Designing a nanobody against a Brumimicrobium DUF2147 protein

The surface this nanobody covers is a patch of strands and loops on a DUF2147 domain-containing protein from Brumimicrobium. A cluster of aspartates and glutamates lies there beside a lysine and a stretch rich in aromatic residues. Nothing here is measured in a laboratory: the structures and the effect of every substitution are computed.

The target, possibly a single domain of the protein: MNNALLILMLSFFSFVSHTQTVEGIWQTFSESGELQSDVKLYVKNGKLYGKMLKFYNSKANQNDKKCLKCKGERKNQPLVGLTFMNGLSKSGDEWEGDEVLLDPENGKEYDGKIWLINENKLAMRGYLGWLYETQYWKRKQ

The starting nanobody: DVQLQASGGGSVQAGGSLRLSCVASQNVFGFARVGWYRQVPGSQRERVALIDGDKTNYAGSVEGRFTISRDNAKNSIYLQMNNLKPEDSAVYYCRALSGEIYWGQGTQVTVSS

This is the structural model for those sequences.
């Protein structure tokens, strides 16, 4: 009989298995798959916020633009650094809110919802008038 | 032109129940996002219940006590409020997002201890 009593004393590498979070830097894409932007999502006081970090490719001219149609403190602010997700609440496995997604082109804020598909893929849904649009974002490593 | 008519408010003792109704003049509740909100004077309007597709969401302060429902045949949404507390006293508003955002005029709920 084998004296193999110690063979399987694997110290588990305490990989603290994260509950996956929506926080981090995410990449956004056009419908054709072109990289458009980096955005940062973060939680503050139990609410989810997002800011624009950088624009790419056909959107690269946005790096030099301001939110001319925004209201209040965001009026005429640079798009880079602008808060475009403004205080979503957690509800189960989703984050959502009323009038929490800013479109800088028209200054309007729309209802929105965010959830993880997996640790590296996020769904973002904006409710745009008579319909909604869902985008899929990729975590930037 | 869409009109939302909220009703069913009133005075009730703590522990009691009320059922709010919101009737729309057109079919605006069969879509996206509909909900009930409340406001105490001097405070921001807060959402208490939401229907978003097949999902419902509740404020933590009302979860387990309040139930939102929808009856598309009657162009109506409802809020069943059970085990009412004085803290639930407010003006309650219905909201529908269907092309535009529509608000009801509000109905007063007063809960006495």
């Amino acid at each position: 009989m084998n004296n193999a009593l110690l063979i399987l004393m694997l110290s588990f590498f305490s990989f603290v298995s994260h509950t996956q979070t929506v926080e981090g830097i995410w990449q956004t894409f056009s419908e054709s798959g072109e990289l458009q932007s980096d955005v940062k999502l973060y939680v503050k006081n139990g609410k989810l916020y997002g800011k624009m970090l950088k624009f790419y490719n056909s959107k690269a001219n946005q790096n030099d633009k301001k939110c001319l149609k925004c209201k209040g403190e965001r009026k005429n602010q640079p798009l880079v650094g602008l808060t475009f997700m403004n205080g979503l609440s957690k509800s189960g496995d989703e984050w959502e809110g009323d009038e929490v997604l800013l479109d800088p082109e028209n200054g309007k804020e729309y209802d929105g919802k965010i959830w993880l598909i997996n640790e590296n893929k996020l769904a973002m849904r904006g409710y745009l008038g008579w319909l909604y649009e869902t985008q899929y974002w990729k975590r930037k490593q | 032109d869409v009109q939302l008519q909220a009703s069913g408010g009133g005075s009730v003792q703590a522990g009691g129940s009320l059922r709010l109704s919101c009737v729309a003049s057109q079919n605006v509740f069969g879509f996206a996002r509909v909900g009930w909100y409340r406001q105490v004077p001097g405070s921001q309007r807060e959402r208490v219940a939401l229907i978003d597709g097949d999902k419902t969401n509740y404020a933590g302060s009302v979860e387990g006590r309040f139930t939102i429902s929808r009856d598309n045949a009657k162009n109506s949404i409802y809020l069943q409020m059970n085990n009412l507390k004085p803290e639930d006293s407010a003006v309650y508003y219905c909201r529908a997002l269907s092309g535009e955002i529509y608000w009801g005029q509000g109905t007063q709920v007063t809960v006495s201890s």

Numbering runs sequentially along each chain and follows no antibody scheme. At the outset, binder R33, R47 and R95 form salt bridges within the target's cluster of E96, D98 and D111. Each step builds on the best design so far, the current lead.

What does A32L do in CDR1? It is predicted to stabilize the complex. The alanine rests against target Y127, while leucine keeps that contact and reaches target L131. Binder L97 now meets Y127 too. The longer side chain probably buries more of this hydrophobic patch, and the variant becomes the current lead.

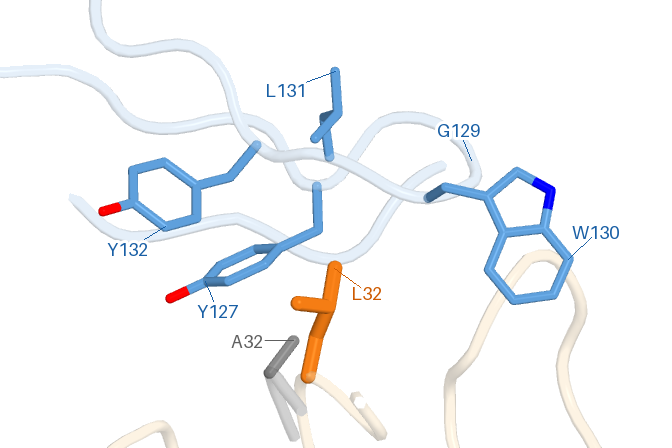
A32L is shown with the old side chain in gray, the new one in orange, and target Y127, G129, W130, L131 and Y132 in blue. Only one of the repeated predictions is pictured each time, with dashes for its possible hydrogen bonds; the text follows the consensus of the predictions, so the two can differ.

How about N57K in CDR2 together with G99K in CDR3? The pair comes out ahead in the prediction. Binder N57 hydrogen-bonds to target S91. Lysine retains that bond, adds one to the S91 backbone, lies against target S91 and E96, and forms a salt bridge with target E94. Binder G99 only grazes the target, whereas K99 leans on target W130. A positive charge among acids plausibly helps, but the two effects cannot be separated. Both substitutions are kept.

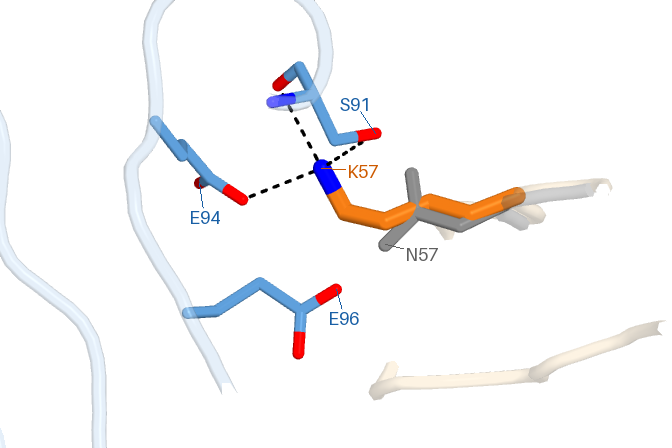
N57K is shown with target S91, E94 and E96.

What follows from K55R in CDR2 and S98F in CDR3? The modelled interface improves. Binder K55 pairs with target E94, and arginine's broad charged group spans both D93 and E94. Binder S98 hardly reaches the target, but phenylalanine settles against target W130, and their backbones share a hydrogen bond. Either change could supply the gain, and both join the current lead.

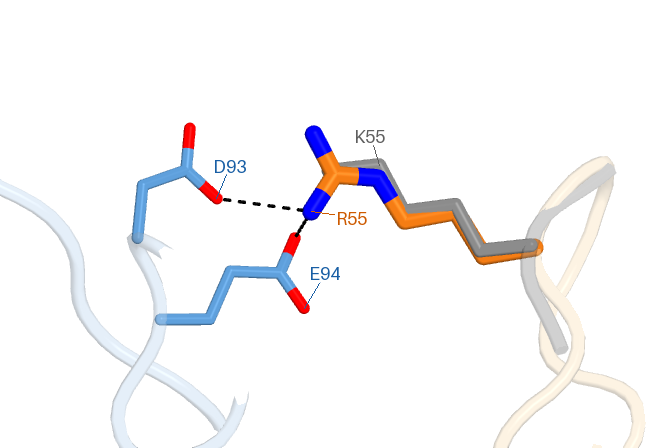
K55R appears beside target D93 and E94.

Suppose we make L32F and, in CDR2, D52E? This step is disfavored by the calculation, so the lead stands. Binder L32 by now touches target Y127, W130 and L131, and phenylalanine adds Y132. Glutamate preserves binder D52's salt bridge to target K113 but loses its hydrogen bond to Y127, and its charge sits near target E96 as well as E94. Binder R55 and K57 also shed contacts. Those costs may outweigh the extra packing.

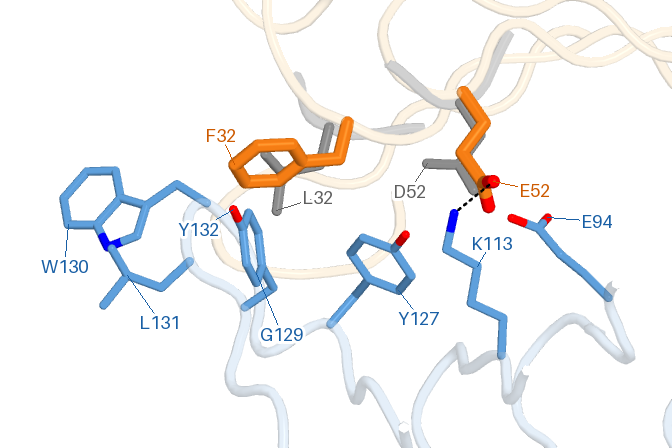
L32F and D52E are drawn with target E94, K113, Y127, W130, L131 and Y132.

Where do L32P and K57Y take the design? It comes out behind in the prediction, and neither is kept. Proline gives up leucine's contact with target L131. Tyrosine still lies against target S91 and E96, but loses the hydrogen bonds to S91 and trades the salt bridge with target E94 for a hydrogen bond. Reduced hydrophobic cover, the missing charge or both could be responsible.

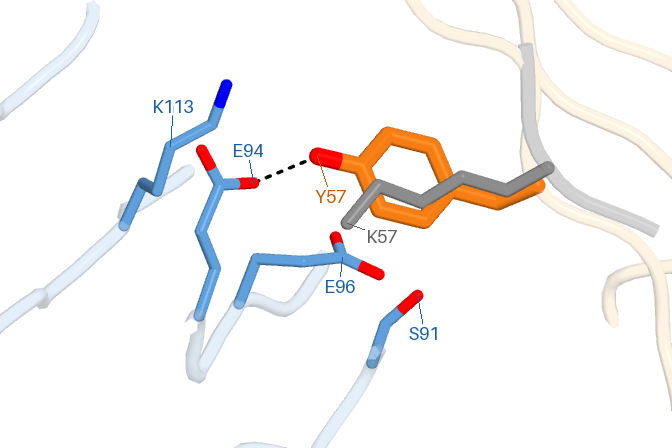
K57Y is seen among target S91, E94, E96 and K113.

What happens with R33Y in CDR1 and R55L? They are predicted to destabilize the complex severely and are discarded. In the current lead, R33 forms salt bridges with target E96, D98 and D111 and rests on Y127, while R55 pairs with target D93 and E94. The variant cannot be placed reliably, so its contacts are unknown. Removing positive charges that face so many acids is the likely cause.

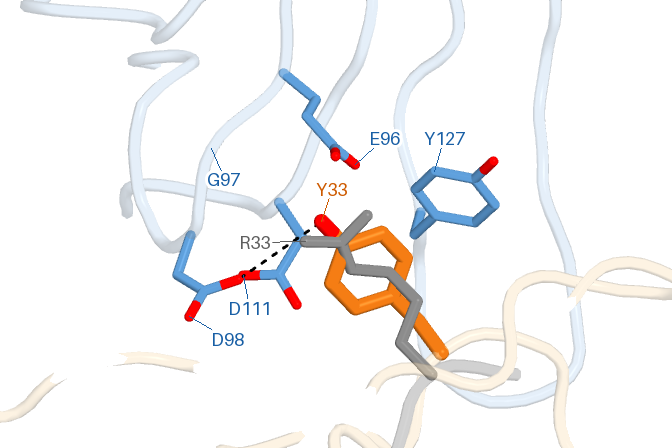
R33Y is shown with target E96, D98, D111 and Y127.

And L50F in CDR2 with L97V in CDR3? The modelled interface deteriorates sharply, leaving the lead unchanged. Binder position 50 only skims target E96 with either side chain. Binder L97 sits against target D111 and Y127, whereas the shorter valine meets target G129 instead. New salt bridges link binder R95 to target E99 and binder E100 to target K108, while binder R55 and K57 lose contacts. Lost packing may matter, but the contacts do not fully explain so large a drop.

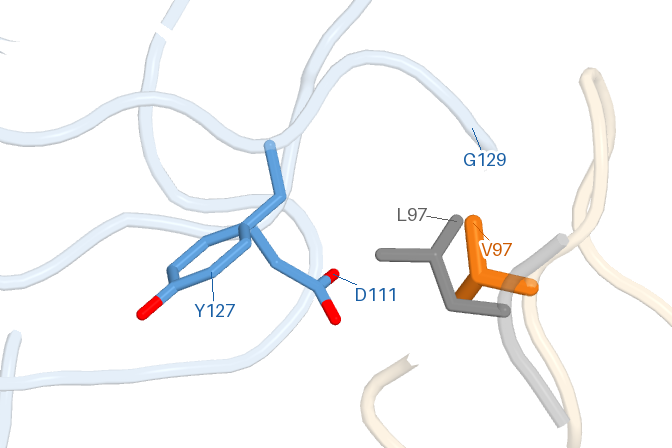
L97V appears with target D111, Y127 and G129.

How do neighboring tyrosines, L32Y and R33Y, fare? They come out far behind in the prediction and are dropped. No dependable arrangement emerges to compare with the lead, where L32 covers the target's aromatic patch and R33 engages its acids. Uncharged tyrosine cannot replace arginine's salt bridges, which may be the reason, although L32Y could contribute.

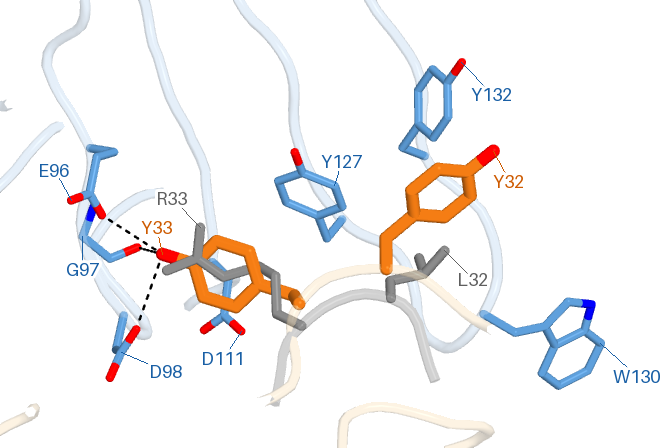
R33Y and L32Y are drawn with target E96, D98, D111, Y127, W130 and Y132.

What does R55L do by itself? It is predicted to impair binding, so arginine stays. The salt bridges to target D93 and E94 vanish, and leucine scarcely brushes E94, suggesting that the charge is useful here. The loss is smaller than when R33Y accompanies it, which implicates R33Y in that earlier collapse.

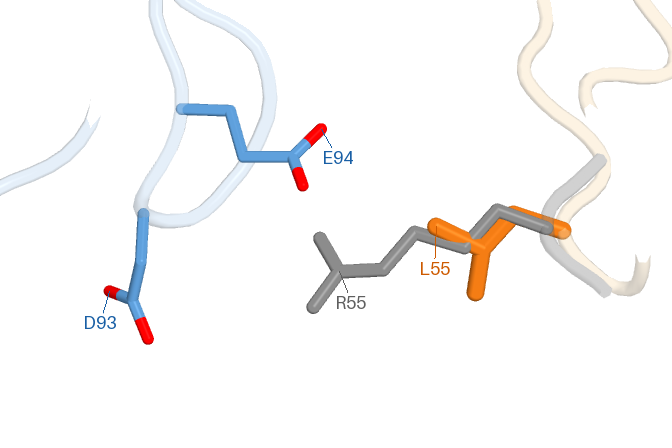
R55L is seen beside target D93 and E94.

What about R33H alone? The calculation strongly disfavors it, and the lead holds. Arginine's salt bridges to target E96, D98 and D111 give way to a complex too uncertain to read. Histidine is shorter and mostly neutral, so it probably lacks both the reach and the charge. This step shows that replacing binder R33 is enough to upset the modelled complex.

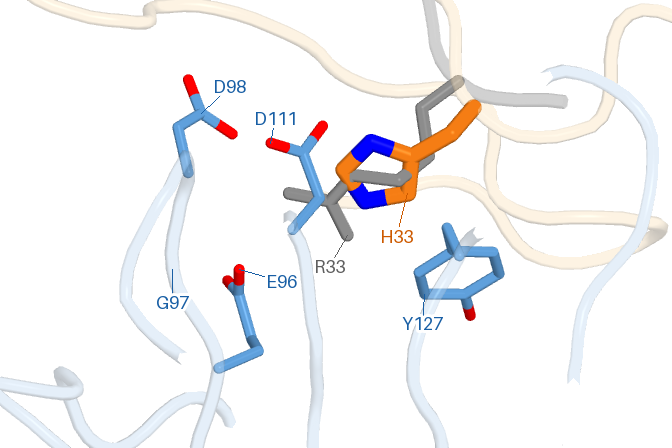
R33H is shown among target E96, D98, D111 and Y127.

How does R33I combined with F98A compare? The pair is predicted to impair binding greatly and is set aside. Isoleucine cannot pair with the target's acids, and alanine has no ring to lay against target W130. No trustworthy placement is found. Given R33H, losing the arginine may suffice, leaving the cost of F98A unknown.

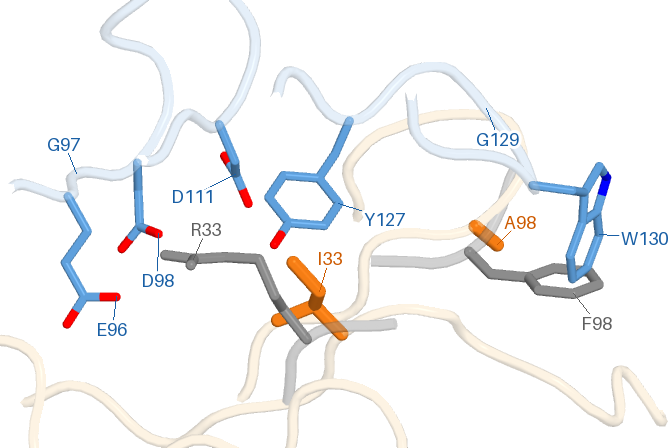
R33I and F98A appear with target E96, D98, D111, Y127 and W130.

What if K57Y is paired with R95N in CDR3? This step falls far behind in the prediction and is not retained. It removes the charges behind binder K57's salt bridge to target E94 and binder R95's to target D98 and D111, and the new contacts cannot be assigned. Since K57Y costs less alongside L32P, suspicion falls on R95N, though it is not tested alone.

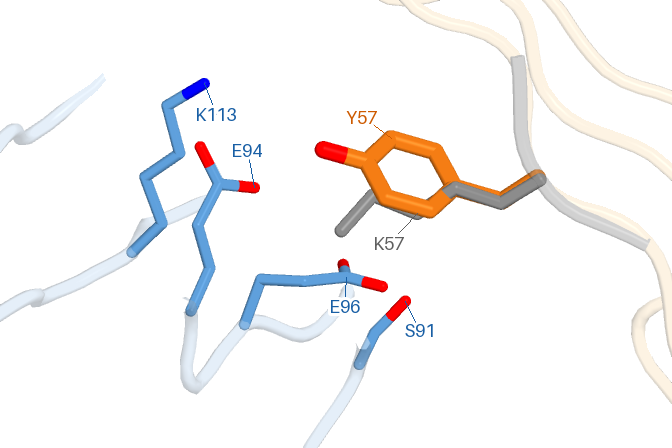
K57Y, laid onto the earlier design's pose, is shown with target S91, E94, E96 and K113.

What comes of D52Q with L97F? Together they are heavily disfavored by the calculation, and the lead remains. Glutamine removes the charge that pairs with target K113, while phenylalanine may crowd the spot where leucine meets target D111 and Y127. Both explanations are tentative because the model settles on no clear binding mode.

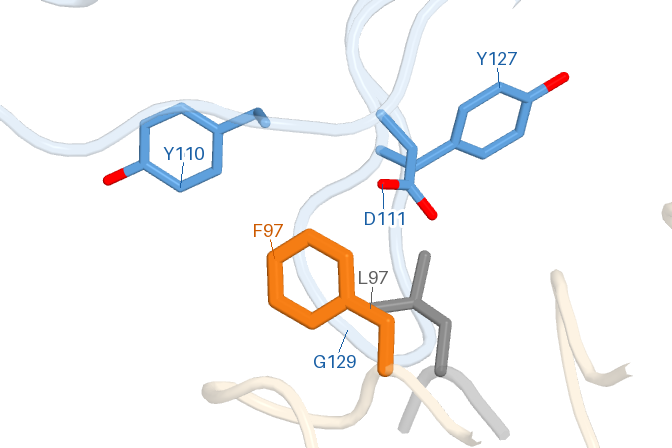
L97F is drawn with target Y110, D111, Y127 and G129.

How does the complex respond to L50V and F98I? They are predicted to destabilize it markedly, and neither is adopted. In the lead, L50 has only glancing contact with target E96, while F98 lies against target W130. The variant's position is unresolved. Branched isoleucine may fit the tryptophan less well than a flat ring does, but an effect of valine on the nanobody's own shape cannot be excluded.

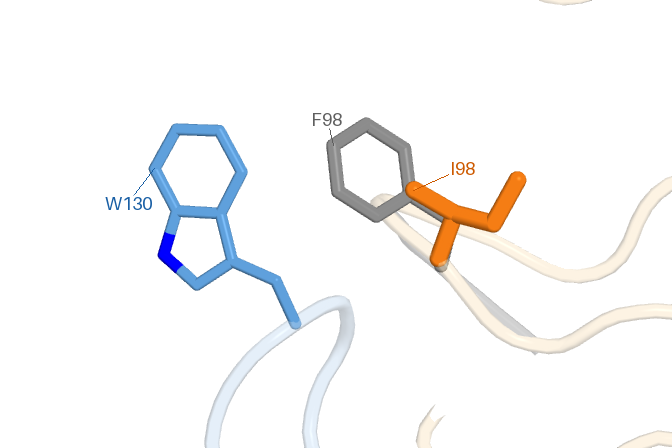
F98I is seen next to target W130.

What do R55P and R95Y bring? The modelled interface deteriorates badly, and the lead is retained. Neither new residue can form the salt bridges that binder R55 makes to target D93 and E94, or that binder R95 makes to target D98 and D111. Proline may also distort CDR2. With no credible geometry for the variant, the blame cannot be divided.

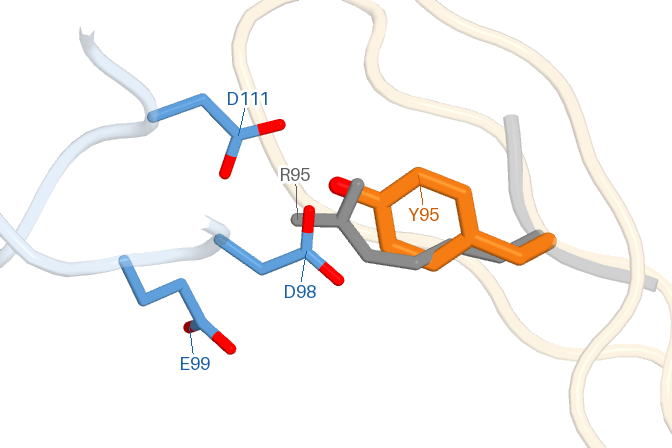
R95Y, laid onto the earlier design's pose, appears with target D98, E99 and D111.

The best design overall carries A32L, K55R, N57K, S98F and G99K. It comes out far ahead of the start in the prediction, and its interface is modelled with moderate confidence.

Its sequence: DVQLQASGGGSVQAGGSLRLSCVASQNVFGFLRVGWYRQVPGSQRERVALIDGDRTKYAGSVEGRFTISRDNAKNSIYLQMNNLKPEDSAVYYCRALFKEIYWGQGTQVTVSS

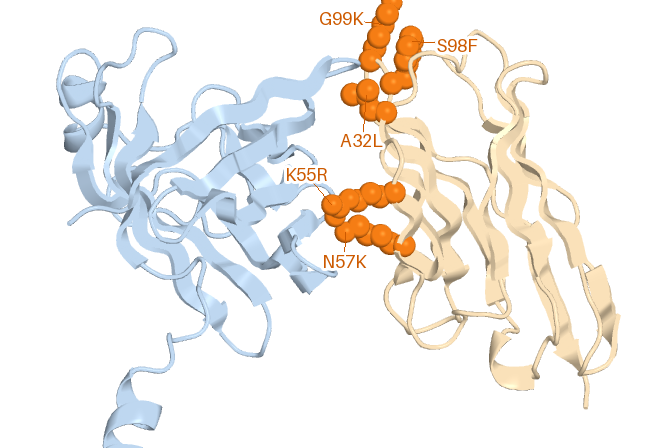
The whole final complex shows the target in pale blue and the binder in pale orange, with side chains that differ from the start as orange spheres.

So what does this target want from a binder? The predictions favor long, positively charged side chains over its acids. The clearest case is binder R33, facing target E96, D98 and D111, followed by binder R55 at target D93 and E94. Binder R95 and K57 fit the same pattern, although their evidence comes from paired substitutions. Framework Y37 and R47 also engage target D98 but are untested. Opposite target K113 the charge reverses, and a short aspartate appears to suit binder position 52.

Beside the charges, the predictions favor well-fitted hydrophobic groups: leucine at binder position 32 against target Y127, W130 and L131 and, less certainly, leucine at 97 against target D111 and Y127 and phenylalanine at 98 against target W130. They argue against neutralizing the interface arginines, and they offer no support for proline at binder positions 32 or 55, aromatic rings at 32 or 97, or replacing binder L50.